# Substitutions in a minibinder against yeast YGK1

The starting design is a 70-residue minibinder whose three helices and long loop lie against YGK1, a 5'-deoxynucleotidase from Saccharomyces cerevisiae. Every structure and binding outcome described here is computed rather than measured.

Target sequence: MTAVNIWKPEDNIPREILAILSKPHPNYQLAFLNIIQLLKTQRRTGWVDHGIDPCESISDHMYRMGLTTMLITDKNVDRNKCIRIALVHDFAESLVGDITPNDPMTKEEKHRREFETVKYLCESIIRPCSESASREILDDWLAYEKQTCLEGRYVKDIDKYEMLVQCFEYEQKYNGKKDLKQFLGAINDIKTDEVKKWTQSLLEDRQAFFDSLKE

Starting binder sequence: QALSPEMRQRYRLFSRFYRRMQGLAPAGEGDEVSEAELDAFIAKYGIDPDDDDEHPADMTAAQLAAKQAQ

Predicted complex (target, then binder):
């Protein structure tokens, strides 16, 4: 049973955005872009905790995922759908903050907050801009959350692959002196044959890099 | 594993929202979702609670270390 102070997305919207939404004729496009701005300023916890500073934002990750999906060659995949899924899959992170060490959040509660956030964004902000965009963004976000379509599976794999590329880029930046091996476990979560092949090539390049440090 | 009654109710509310947004429910009708419709929605869009789908870059160092120790 949830405690008395139930988390709600509208309670986590910055005042500046609420001011936009409170006007008699709200500028919903601006509100939408201001929500997305929150993704541009949120740094990823895993990199921060491993001493990577500066590190990528959530939106930097999403952007590169979108471009990476353009490289898919599998004929059964709609690459345009993959690009859209990548660009919206972390929308809920705009309002659902990271768990603090002193405020534990179950998987169930995190998932509830994400569902409520996407519902709020789609209904209260995006739909006034475009009903078709709201429907498409909702579908694309759900496609990522479930592996019921091939596009969603590919984007989940590319999510992990893009992180492994970023990990290797940080390993190179710090000349192998940052221990980031814990991130390599994500290899086991990559399922599509094509992304597995990309990952194997990355691992070969990574091994060559570390071998070169031993000379 | 069966969903908790609380989680099942959350999916019911979300499925009503989804159907309205997609134009799949009649305007002005009750928002009842049959148990079969709800089961189908959960099968298609529900989170598998046994799926370890947390992204390592979104985890603290302590959380990631605990996951690797399993």
């Amino acid at each position: 049973m949830t405690a008395v102070n139930i988390w709600k997305p509208e309670d986590n919207i910055p005042r500046e955005i609420l001011a936009i939404l409170s006007k008699p004729h709200p500028n919903y496009q601006l509100a939408f872009l201001n929500i997305i701005q929150l993704l541009k300023t949120q740094r990823r916890t895993g990199w921060v905790d491993h001493g990577i500073d500066p590190c990528e934002s959530i939106s930097d990750h999403m952007y590169r995922m979108g471009l990476t999906t353009m490289l898919i060659t599998d004929k059964n995949v709609d690459r345009n759908k993959c690009i859209r899924i990548a660009l919206v899959h972390d929308f809920a992170e705009s309002l659902v903050g990271d768990i603090t060490p002193n405020d534990p959040m179950t998987k169930e509660e995190k998932h509830r907050r994400e569902f409520e956030t996407v519902k709020y964004l789609c209904e209260s902000i995006i739909r006034p801009c475009s009903e078709s965009a709201s429907r498409e963004i909702l579908d694309d976000w759900l496609a990522y959350e479930k592996q019921t379509c091939l596009e969603g599976r590919y984007v989940k794999d590319i999510d992990k692959y893009e992180m492994l590329v970023q990990c290797f880029e940080y390993e190179q930046k710090y000349n192998g002196k940052k221990d980031l091996k814990q991130f390599l476990g994500a290899i086991n979560d990559i399922k599509t044959d094509e992304v597995k092949k990309w990952t194997q090539s990355l691992l070969e390049d990574r091994q060559a890099f570390f071998d070169s440090l031993k000379e | 594993q069966a969903l908790s009654p609380e989680m099942r109710q959350r999916y019911r509310l979300f499925s009503r929202f989804y159907r309205r947004m997609q134009g799949l429910a009649p305007a002005g009708e009750g928002d009842e979702v049959s148990e079969a419709e709800l089961d189908a929605f959960i099968a298609k869009y529900g989170i598998d609670p046994d799926d370890d789908d947390e992204h390592p870059a979104d985890m603290t160092a302590a959380q990631l270390a605990a996951k690797q120790a399993q």

The binder's first helix rests along the target helices bearing F115, L138 and L142. Its long loop reaches target R44, G46, D159 and K160, and its last helix meets target Q182 and F183. All substitutions are in the binder, and each mutant is built on, and compared with, the best design so far.

1. F14L replaces a first-helix ring that touches target F115 and K119. The mutant ranks about the same and is not kept. Leucine holds both contacts and adds target E116, so a smaller hydrophobic side chain seems adequate here.

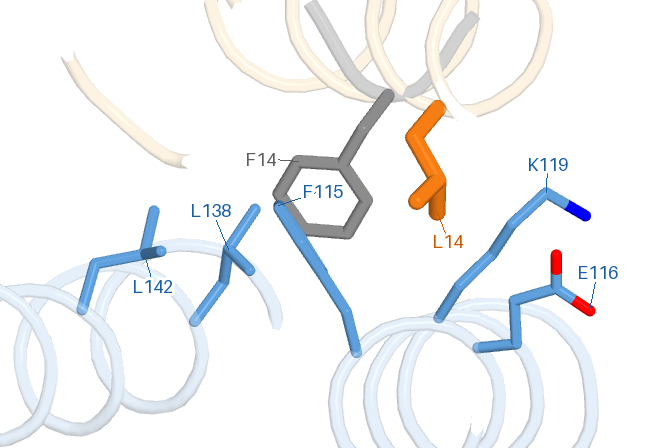
F14L beside target F115, E116 and K119, with the old side chain gray, the new one orange and target residues blue. Each close-up shows one of several predicted models, with close polar atoms joined by dashes; a bond that most other predictions lack is treated as absent in the text.

2. H55R and P56Y alter the loop, where histidine hydrogen-bonds to target R44 and D159, and proline lies against target K160, M163 and F183. The ranking is essentially unchanged, and the starting design stays. Arginine forms salt bridges with target D90 and E93, and tyrosine hydrogen-bonds to target D189. These gains may only offset the loss of histidine's bonds and of nearby backbone bonds.

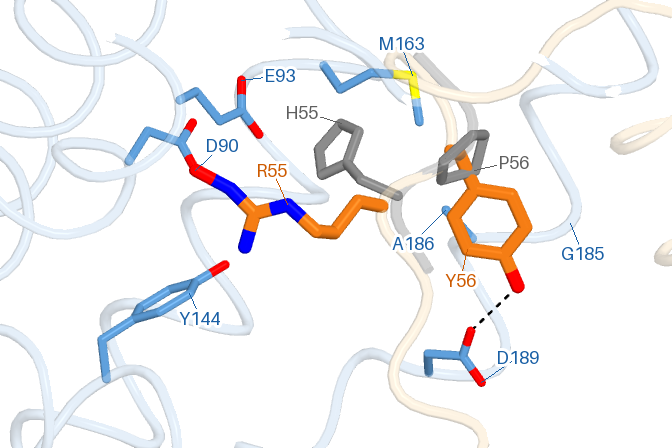
H55R and P56Y with target D90, E93, M163 and D189.

3. M21F changes a first-helix residue touching target R127, R135 and L138, while T60S trims a loop residue that grazes target T45 and D49. The modelled interaction gets stronger, and both are kept. The ring additionally reaches target C122, E123 and S134, whereas serine remains peripheral. Fuller packing is a plausible cause, though this mutant cannot separate the substitutions.

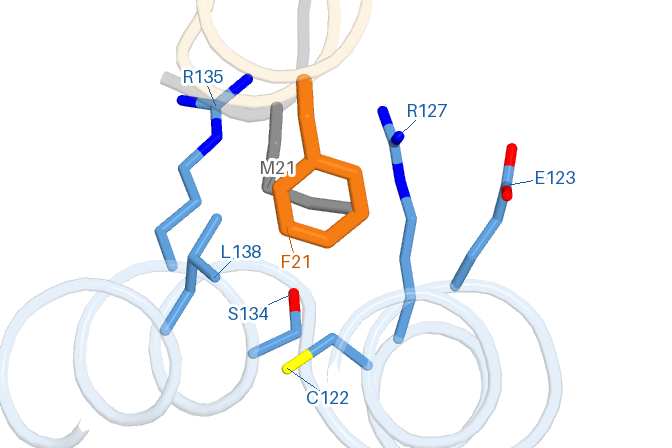
M21F among target C122, E123, R127, S134, R135 and L138.

4. Q22R and Q68E put charges in place of glutamines that hydrogen-bond to the target, the first to D139 and the R135 backbone, the second to Q182. This mutant ranks far worse and is discarded. It has no reliable predicted placement, so contacts cannot show which substitution is responsible.

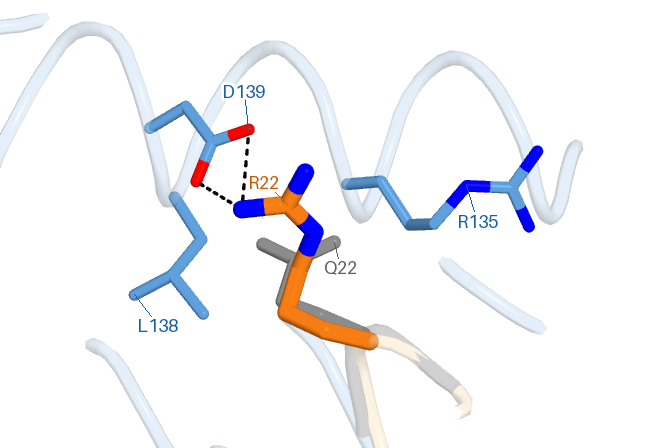
Q22R near target R135, L138 and D139.

5. Q22H replaces the same first-helix glutamine, and S60T restores threonine beside target T45 and D49. The pair probably ranks worse and is dropped. Threonine sits more closely against those neighbors, while histidine keeps the bond to target D139 but loses the one to the R135 backbone. The rigid ring may be a poor stand-in for a flexible amide, although either substitution could matter.

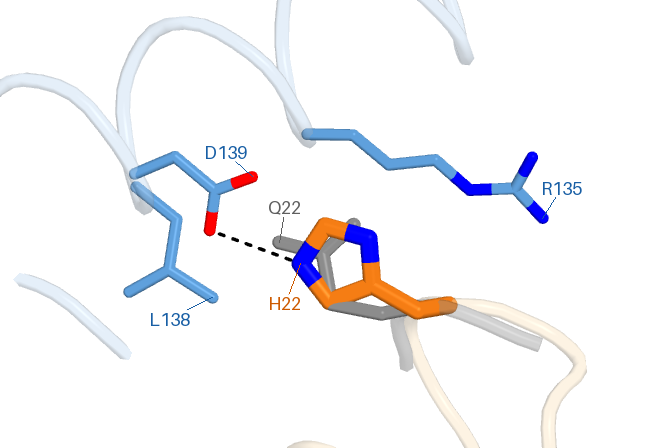
Q22H near target R135, L138 and D139.

6. F21M alone removes the ring lying between target C122 and L138. The modelled interaction weakens, so phenylalanine stays. Methionine touches only target R127, S134 and L138, and binder Q22 loses its hold on target R135. Since binder S60 is still present, this supports crediting the ring for the gain in mutant 3.

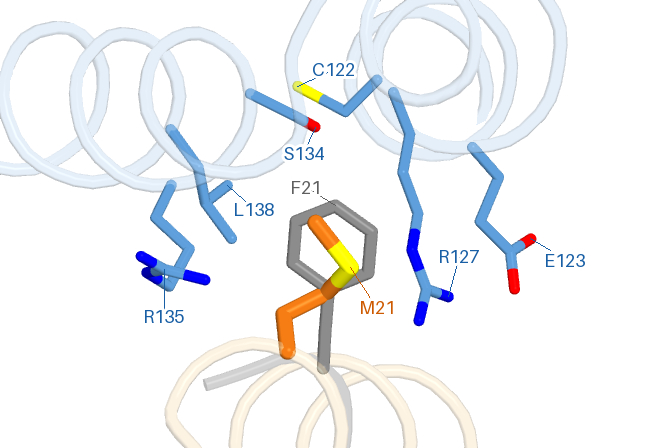
F21M with target C122, R127, S134 and L138.

7. F14L shrinks a side chain now touching target F115 and L142, and I47K puts a charge at a loop position resting on target H111. Together they rank worse, and neither is retained. Lysine gains a salt bridge to target E145, but leucine trades target L142 for K119, and the loop loses packing elsewhere. Those losses may outweigh the new charge pair.

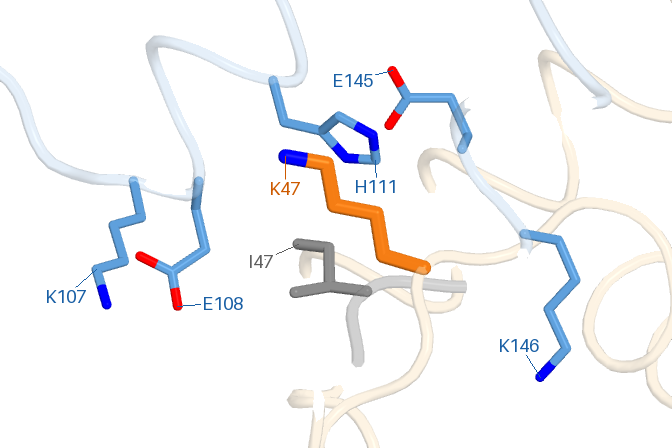
I47K beside target H111, E145 and K146.

8. F21L puts a branched side chain in place of the ring that spans target C122, E123, R127 and the helix bearing L138. The result is a weaker modelled interaction, and leucine is set aside. It reaches only target S134, R135 and L138, apparently too short to bridge the patch.

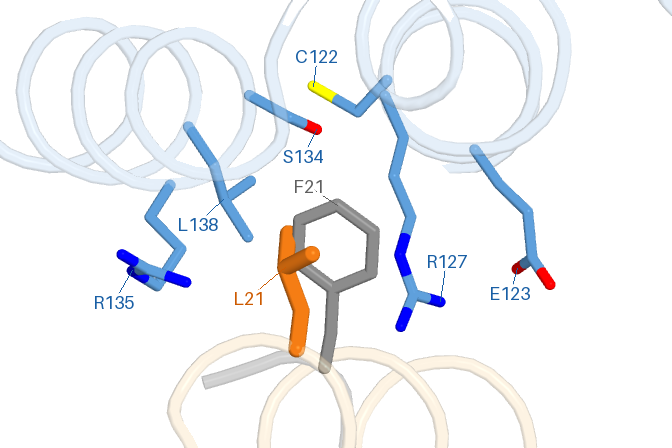
F21L with target C122, R127, S134, R135 and L138.

9. M7K replaces a first-helix methionine lying against target E108. The mutant ranks worse, so methionine remains. Despite the nearby acid, lysine finds no lasting target contact, perhaps because its charged tip is better accommodated in water.

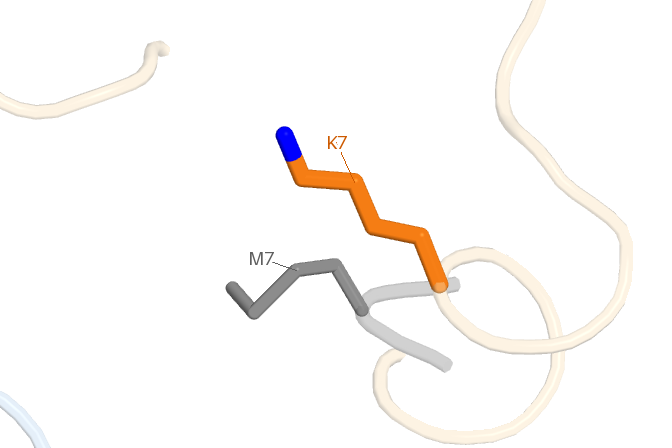
M7K, with the old binder laid onto the new pose.

10. Q22F removes the amide that bonds to target D139 and the R135 backbone. The modelled interaction gets weaker, and glutamine is retained. The binder's position is too uncertain to assign contacts, but phenylalanine's inability to make those side-chain hydrogen bonds is a possible cause.

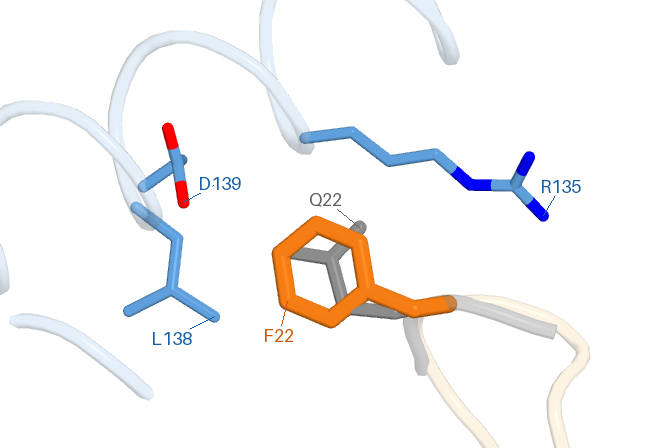
Q22F near target R135, L138 and D139.

11. D51T removes a loop salt bridge to target R153, and A57L enlarges an alanine tucked against target R44 and W47. The ranking hardly moves, and neither is carried forward. The binder shifts, leaving threonine without a steady partner and bringing leucine against target G46, W47, M163 and F183. New hydrophobic packing may balance the lost polar contacts.

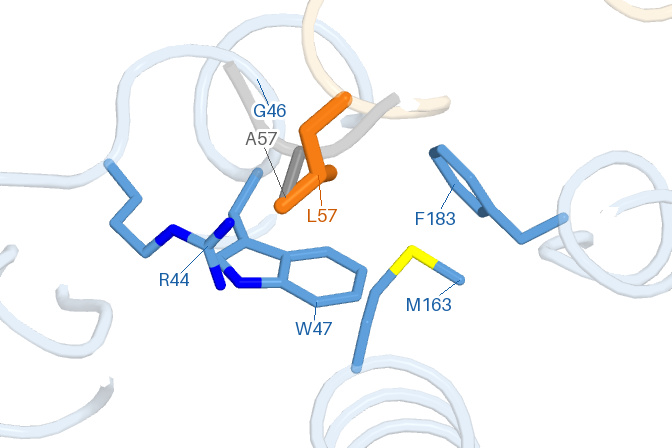
A57L among target R44, G46, W47, M163 and F183.

12. H55N replaces the loop histidine that hydrogen-bonds to target D159 and touches K160 and M163. This mutant ranks better and becomes the best design so far. Asparagine makes the same contacts, so they do not explain the gain. Its smaller size may let the loop settle, as binder D53 gains a backbone hydrogen bond to target K160 and binder D58 no longer lies near the like charge of target E93.

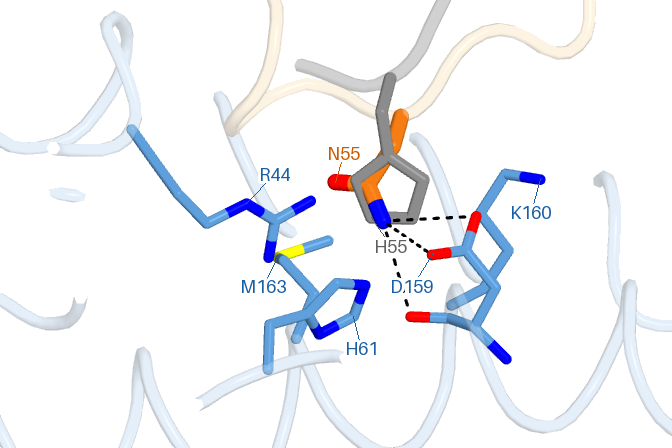
H55N beside target D159, K160 and M163.

13. S60K lengthens the loop residue that brushes target T45 and D49. The modelled interaction is probably weaker, and serine stays. Lysine lies against target T45 without forming a salt bridge to D49. Binder M59 loses its backbone bond to target G46, suggesting that the long side chain disturbs the loop.

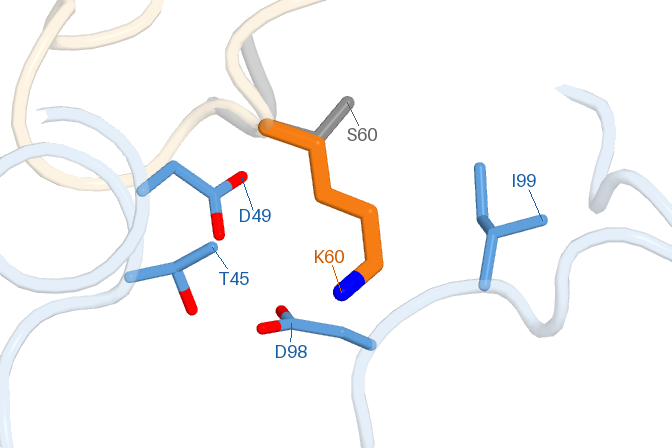
S60K with target T45, D49, D98 and I99.

14. R10T removes a first-helix arginine lying against the similarly charged target R112, and F21M again replaces the ring between target C122 and L138. The pair ranks better, and both are kept. Threonine still touches target R112 and hydrogen-bonds to E116. Methionine contacts target R127, E131, S134, R135 and L138, while binder F14 gains target L138 and W141. Because F21M alone ranked worse earlier, relief of repulsion and the new bond at position 10 are the likelier causes, though R10T is never tested alone.

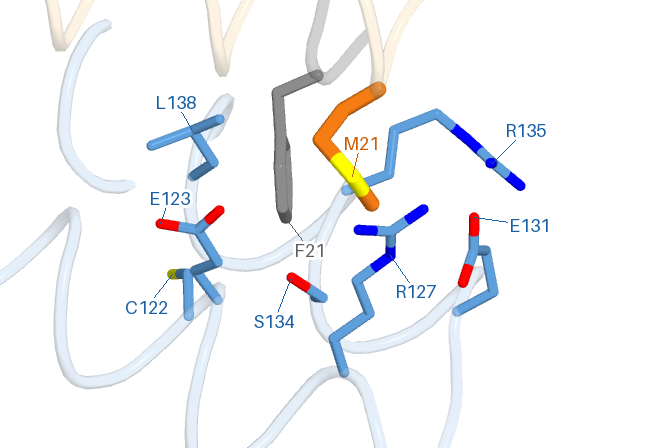
F21M among target R127, E131, S134, R135 and L138.

Mutant 14 is the best design overall, differing from the start by R10T, H55N and T60S. It ranks far better than the starting design, and its interface is predicted with confidence.

Final binder sequence: QALSPEMRQTYRLFSRFYRRMQGLAPAGEGDEVSEAELDAFIAKYGIDPDDDDENPADMSAAQLAAKQAQ

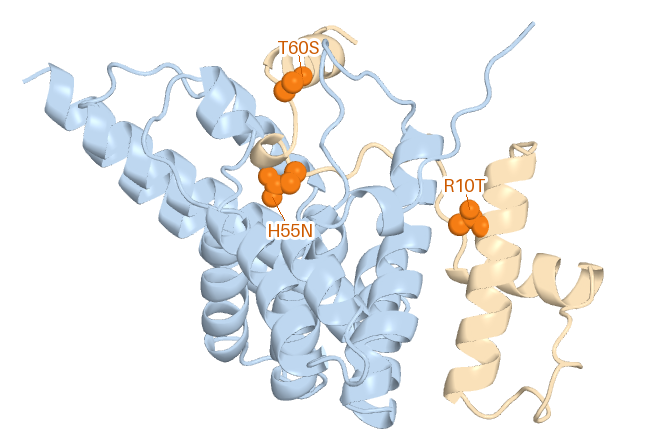
The final complex, with the target pale blue, the binder pale orange and side chains that differ from the start as orange spheres.

Against this target, the predictions favor a hydrophobic helix face, with binder M7, Y11, F14, F17, Y18 and residue 21 covering the surface around target H111, F115, L138 and L142. Position 14 tolerates leucine as a single change. At position 21, phenylalanine outranks methionine and leucine in direct comparisons, although methionine serves alongside T10. Neutral hydrogen-bonding side chains suit the edges of this face: threonine at 10 for target E116, and glutamine at 22 for target D139.

In the binder's loop, the predictions favor compact polar residues, with asparagine at 55 against target D159 and, less certainly, serine at 60. Binder A57 and M59 anchor the backbone to target G46, while binder D53 and D58 pair with target K160 and R44, respectively. The predictions argue against lysine at 7, bulky replacements at 22, and probably arginine at 10 or lysine at 60. A new salt bridge is no guarantee of a better ranking when existing packing or hydrogen bonds are lost with it.